# Substitutions in a nanobody designed against a DUF4325 domain-containing protein

The target was a DUF4325 domain-containing protein from an Oxalobacteraceae bacterium.

Target sequence: MKPSLRTPNEIGIRFLGSRDRARELRHQVEKMLAESGEVTLDFSDIQVGQSFVDELVGVLLLVRGPGVLEQLIFKSCAPNVRAAIEFVVADRYDEYVRTRAH

Starting nanobody, numbered sequentially: QVQLQESGGGLVQAGGSLRLSCAVSGSDYKIIPTDWYRQAPGKQRELVASLSSSGNTDYADSVKGRFTITRDNAKNTVYLQMNSLKPEDTAVYYCHAVTRYFATRITFNHYWGQGTQVTVSS

A model of the two together, with the target as the first chain:
Amino acid sequence: MKPSLRTPNEIGIRFLGSRDRARELRHQVEKMLAESGEVTLDFSDIQVGQSFVDELVGVLLLVRGPGVLEQLIFKSCAPNVRAAIEFVVADRYDEYVRTRAH
Amino acid sequence: QVQLQESGGGLVQAGGSLRLSCAVSGSDYKIIPTDWYRQAPGKQRELVASLSSSGNTDYADSVKGRFTITRDNAKNTVYLQMNSLKPEDTAVYYCHAVTRYFATRITFNHYWGQGTQVTVSS
Repeated sequence: MKPSLRTPNEIGIRFLGSRDRARELRHQVEKMLAESGEVTLDFSDIQVGQSFVDELVGVLLLVRGPGVLEQLIFKSCAPNVRAAIEFVVADRYDEYVRTRAH
Repeated sequence: QVQLQESGGGLVQAGGSLRLSCAVSGSDYKIIPTDWYRQAPGKQRELVASLSSSGNTDYADSVKGRFTITRDNAKNTVYLQMNSLKPEDTAVYYCHAVTRYFATRITFNHYWGQGTQVTVSS
């Protein structure tokens, strides 16, 4: 039986920040989480805006809950990318809590 | 490591007011999101009011307009002002705080106080 090779549970974020592309990547992340339980997001070669990060990470937080973030590894984040992730996570966490209050 | 201590509970007549305090320690200079929950006998703990690190507030529908959450950063203390109290507000009130740590992962740490009893008589 031939051994199967798997790509690493790592996804390269290499696109300029459209929400449509971020949504496609978010769906890919959801599939990878179901298969392996952990995903690495590599930001090493990209320009990202806050809206891209929100669609990729923020919506995932809202749909799956904040615990999903412990299954994500954020690799190669430049200071501006790190700041965008922190802002998005804070904002969507607050929204998540609010929706549970009603 | 964060520690929370509630105070200000007690017995009050319907229509009265109380102010609960939550002293937050172990959090150096960091403003952290802080919430109030309550649990009546035989019921599940429910979110009452939330206060984000940026100062945004939200309230459960059952207390909106009557309860106000505020923060005194100098005292590192969060307050819940409870006005127009009803017997239905009788519960143990818990302060809750959440910290985030972002290294290569983002983790959430949850901290709870021991609770303070609020009893509203008719």

All structures and binding outcomes were computed predictions rather than measurements.

## Design 1: Y59W

Binder Y59, in CDR2, only grazed target H102. The prediction for Y59W was essentially flat binding, and the starting design remained the running best. W59 brushed target A101 and H102, while binder D58 gained contact with H102. The position was probably too peripheral for a larger ring to matter.

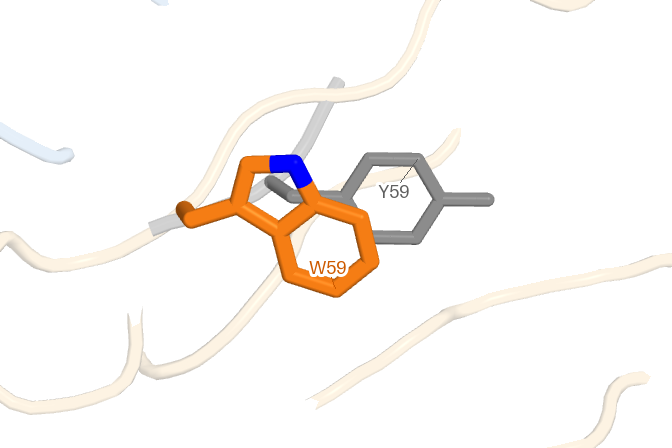
Y59W, with the old side chain gray and the new one orange; target residues, blue in other close-ups, are too distant to appear. In every panel, a dashed line is a polar contact in that particular model; the discussion ignores those that don't recur across predictions.

## Design 2: F102L

Binder F102, in CDR3, lay against target F74, R82, I85 and E86, and its backbone hydrogen-bonded to R82. Predicted affinity after F102L was greatly reduced, and the substitution was dropped. No reliable binding pose emerged. Leucine is hydrophobic too, so the size and flat shape of the ring probably mattered.

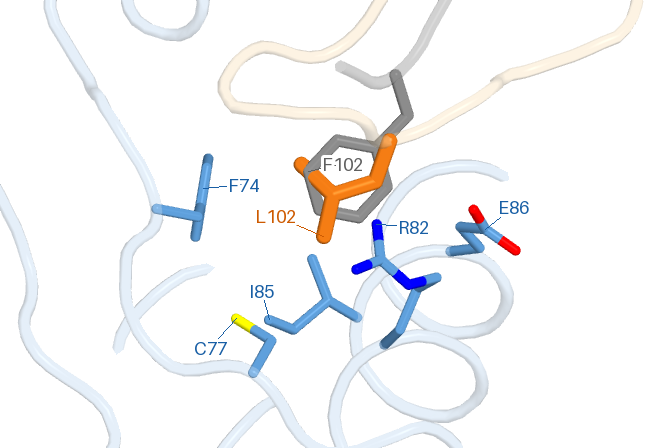
F102L beside target F74, R82, I85 and E86.

## Design 3: R105I

In CDR3, R105 formed a salt bridge with target E38, hydrogen-bonded to the E70 backbone and rested on I73. With R105I in place, modelled binding fell sharply, and arginine was retained. The variant could not be placed with confidence. Isoleucine can supply neither polar interaction, which likely explained the loss.

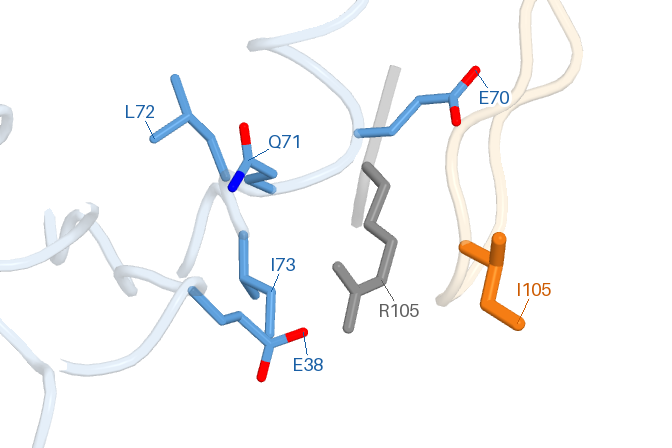
R105I beside target E38, E70 and I73.

## Design 4: F102Y/T104V

Binder F102 occupied the patch around target F74 and I85, while nearby binder T104 shared a backbone-to-backbone hydrogen bond with F74. The mutant was predicted to be affinity-reducing and was set aside. Its pose was uncertain. The tyrosine hydroxyl may have suited the partly nonpolar patch poorly, but its effect could not be separated from that of T104V.

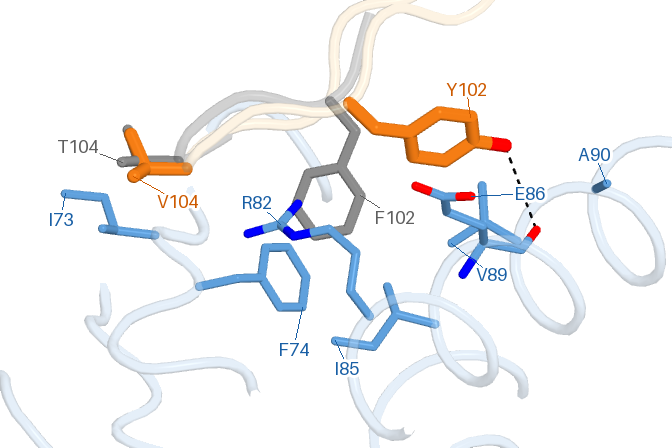
F102Y/T104V beside target I73, F74, R82, I85 and E86.

## Design 5: F108N

CDR3 residue F108 covered a hydrophobic surface formed by target P66, L69, V89 and Y93. The computed call for F108N was a steep drop in binding, leaving the running best unchanged. No dependable complex was obtained. A small, polar amide probably could not replace the ring's nonpolar packing.

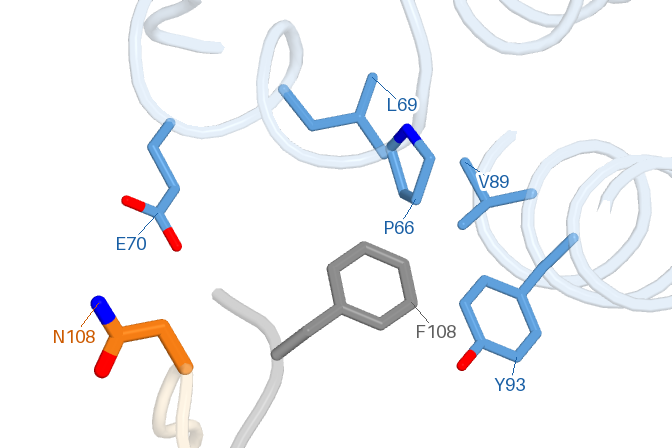
F108N beside target P66, L69, V89 and Y93.

## Design 6: T107P/F108I

Binder T107 leaned on target E70, next to the hydrophobic surface under binder F108. Expected affinity after T107P/F108I was much lower, and neither substitution was kept. The binding geometry was unresolved. Proline may have distorted CDR3 by restricting its backbone, or β-branched isoleucine may have fitted the surface badly.

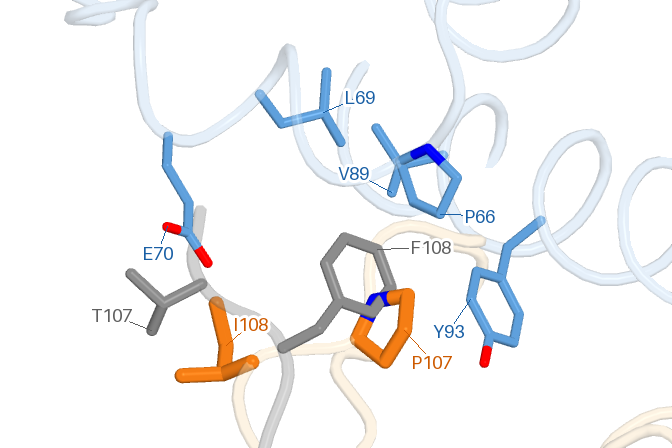
T107P/F108I beside target P66, L69, E70, V89 and Y93.

## Design 7: D58E/R105L/T107L/F108T

In CDR2, D58 contacted target R98. In CDR3, R105 paired with target E38, T107 met E70, and F108 covered the surface around L69. With all four substitutions in place, predicted binding fell heavily, and the set was discarded. No trustworthy pose was found. Losing both the salt bridge and a large hydrophobic side chain was a plausible cause, consistent with designs 3 and 5.

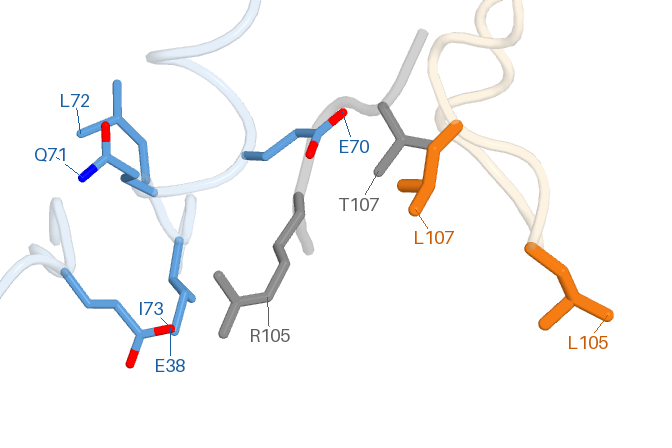
R105L/T107L beside target E38, E70 and I73.

## Design 8: A103Y/I106T

Within CDR3, the A103 backbone hydrogen-bonded to target R82, and I106 nestled against target L69, F74 and V89. The mutant was classed as strongly affinity-reducing in the prediction and was not retained. Its contacts could not be assigned reliably. Threonine may have brought a hydroxyl into a nonpolar site, or tyrosine may have crowded the loop.

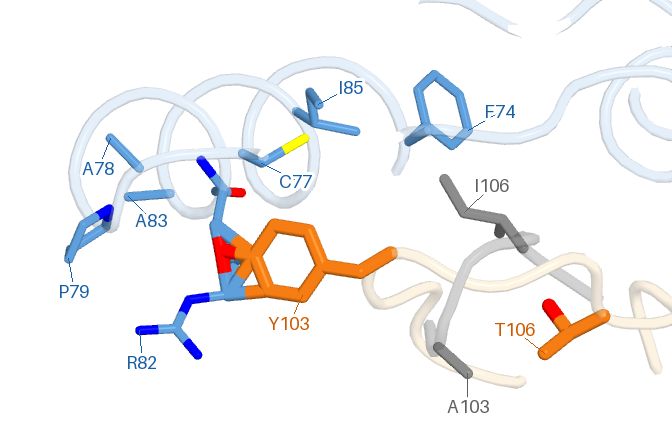
A103Y/I106T beside target F74, P79, R82 and I85.

## Design 9: V98I/R105K/I106F/T107D

All four positions lay in CDR3. V98 touched target Y93, R105 bridged to target E38, I106 sat against target L69, F74 and V89, and T107 met target E70. The prediction for this set was far weaker binding, so the starting design stood. Without a credible pose, the cause remained open. Candidates included crowding by the larger hydrophobic residues, loss of arginine's hydrogen-bonding geometry, and repulsion between D107 and target E70.

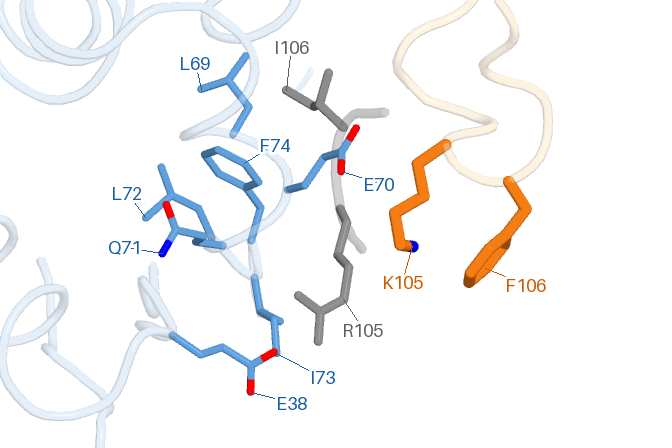
R105K/I106F beside target E38, L69, E70, I73 and F74.

## Design 10: T104D/F108L

Binder T104 held target F74 through the backbone, and binder F108 contacted target P66, L69, V89 and Y93. Modelled affinity after T104D/F108L improved, and this design became the running best.

D104 preserved the backbone hydrogen bond, which requires no particular side chain. L108 still reached P66, L69 and Y93, though no longer V89. An aromatic ring was therefore apparently unnecessary at 108, but the contacts did not explain the gain, and neither substitution could be credited alone.

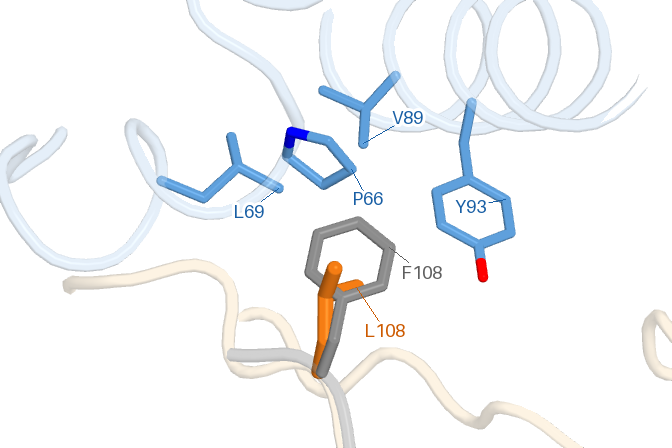
F108L beside target P66, L69, V89 and Y93.

## Design 11: S52K/V98D

In the running best, S52 of CDR2 rested against target D94, and V98 of CDR3 against target Y93. With S52K/V98D in place, computed binding dropped steeply, and the pair was rejected. The complex could not be modelled confidently. Although lysine might have paired with D94, its bulk or the cost of burying aspartate against Y93 may have outweighed any attraction.

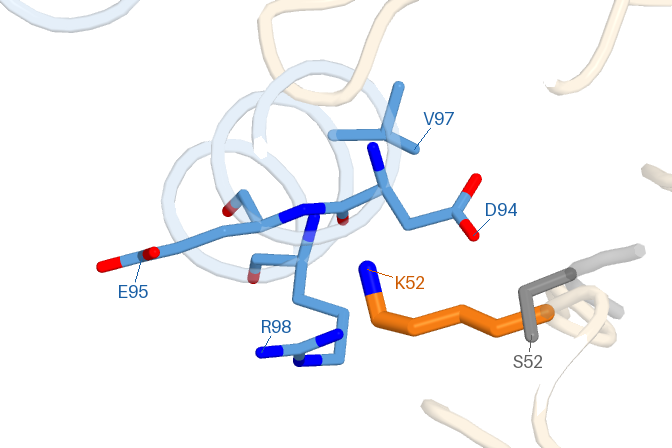
S52K beside target D94, E95, V97 and R98.

## Design 12: P33R

Binder P33, in CDR1, made only glancing contact with target D94. P33R was predicted to be strongly affinity-enhancing and was carried into the running best.

R33 formed a salt bridge with D94 and lay along target Y93 and V97. Arginine probably suited this helix because its long side chain could cover nonpolar surface while delivering a positive charge to the carboxylate. Elsewhere, binder I32 gained contact with target A90 and Y93, binder R100 shifted its packing from target A90 to E86, and binder L108 lost target P66.

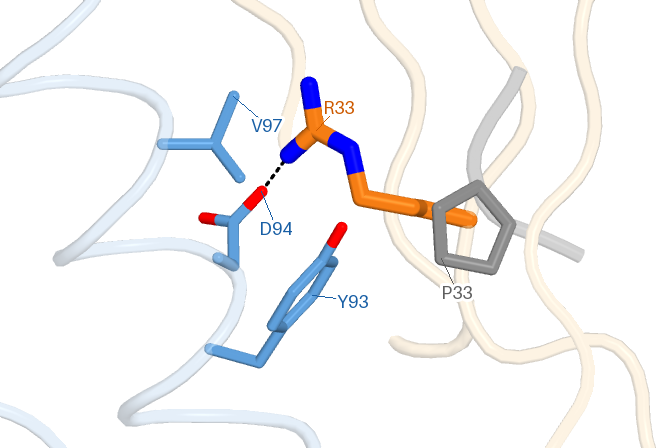
P33R beside target Y93, D94 and V97.

## Design 13: S53T/D58H/R100M/I106V

In CDR2, S53 skimmed target A90 and D58 contacted target R98. In CDR3, R100 formed a salt bridge with target E86, and I106 touched target L69, F74 and V89. The computed call was that binding went up, and all four substitutions entered the running best.

M100 spread across target E86, V89 and A90, while binder K30 took over the salt bridge to E86. H58 stayed on R98, V106 kept L69 and F74, and T53 had no persistent contact. Adding nonpolar packing while E86 retained a charged partner may have helped, although no substitution was tested alone.

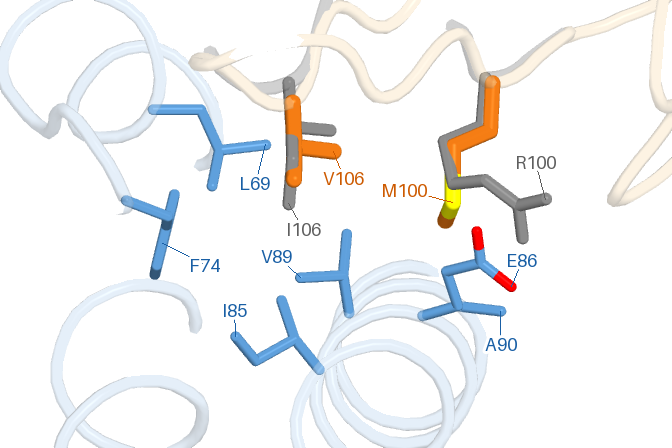
R100M/I106V beside target L69, F74, E86, V89 and A90.

## Design 14: R33V/F102L

Binder R33 engaged target Y93, D94 and V97, and binder F102 sat among target F74, R82, I85 and E86. Predicted affinity after R33V/F102L was reduced, so design 13 remained the running best.

V33 touched Y93 and D94 but lacked the salt bridge and the V97 contact. L102 kept its backbone hydrogen bond to R82 but no longer reached F74. Binder M100 also lost target A90, while framework L47 gained target A101. The shorter reach of either new side chain could have contributed to the decline.

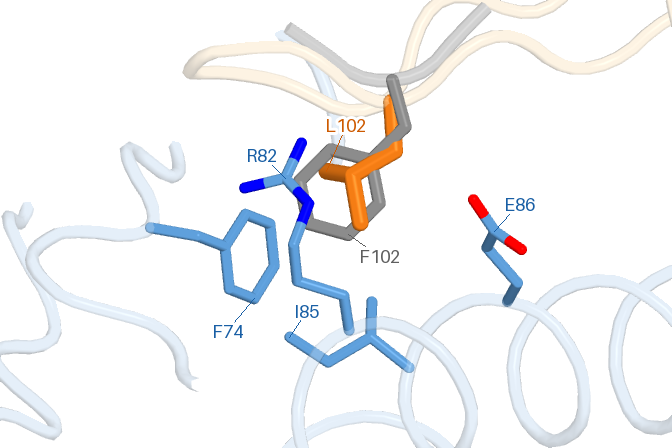
F102L beside target F74, R82, I85 and E86.

## Design 15: K30H/R33H/D104E/L108M

In CDR1, K30 and R33 formed salt bridges with target E86 and D94, respectively. In CDR3, D104 touched target I73 and bonded to the F74 backbone, and L108 lay on target L69 and Y93. With these substitutions in place, expected binding stayed about level, and the running best was unchanged.

H30 made no stable contact, but H33 hydrogen-bonded to D94 and still covered Y93 and V97. E104 kept the backbone bond, and M108 matched leucine's contacts. The CDR1 salt bridges thus seemed replaceable in this combination, perhaps because the packing and a polar link to D94 survived.

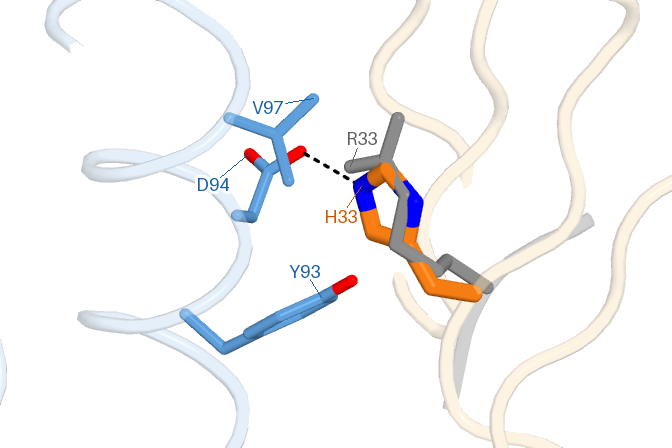
R33H beside target Y93, D94 and V97.

## Design 16: F102Y/L108F

Binder F102 contacted target F74, R82, I85 and E86, and binder L108 contacted target L69 and Y93. The mutant was computed to be strongly affinity-reducing and was not adopted.

Y102 kept the same partners, and F108 added target P66 and V89. However, binder A103 lost its backbone hydrogen bond to R82, and binder M100 lost target A90. The extra hydroxyl may have nudged the loop, in keeping with design 4, though reversing F108L may also have contributed.

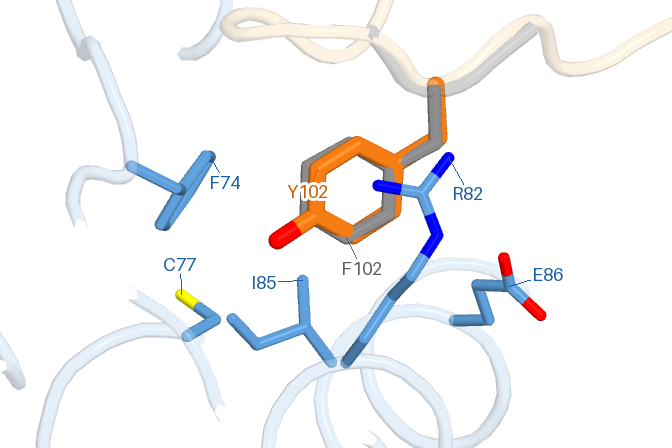
F102Y beside target F74, R82, I85 and E86.

## The best design: P33R/S53T/D58H/R100M/T104D/I106V/F108L

Design 13 was the best overall, with a confidently modelled interface and far better predicted binding than the starting nanobody.

Final sequence: QVQLQESGGGLVQAGGSLRLSCAVSGSDYKIIRTDWYRQAPGKQRELVASLSTSGNTHYADSVKGRFTITRDNAKNTVYLQMNSLKPEDTAVYYCHAVTMYFADRVTLNHYWGQGTQVTVSS

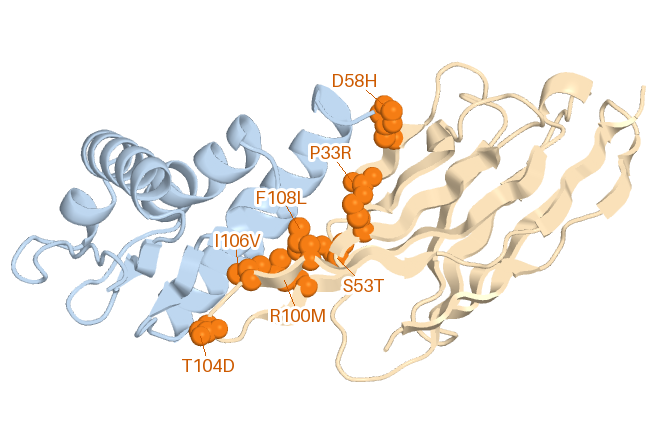
The final complex, with the target pale blue, the binder pale orange and the side chains that differ from the start as orange spheres.

## What the predictions favored

CDR3 carried most of the interface. The predictions favored phenylalanine at binder position 102, against target F74, R82, I85 and E86, and arginine at 105, facing target E38 and the E70 backbone. Backbone hydrogen bonds tied binder positions 103 and 104 to target R82 and F74, and 104 accepted acidic side chains. Nonpolar, nonaromatic binder residues suited the remaining contacts: valine at 98, methionine at 100, valine or isoleucine at 106, and leucine or methionine at 108.

Beyond CDR3, the clearest preference was for a side chain at binder position 33 that covered target Y93 and V97 while bonding to D94. Arginine had the strongest support, and histidine was tolerated in combination.

The predictions argued against leucine at 102, loss of arginine at 105 and small polar residues at 108. Tyrosine at 102, polar residues at 98 or 106, and proline or aspartate at 107 also appeared best avoided, although these were seen only alongside other substitutions.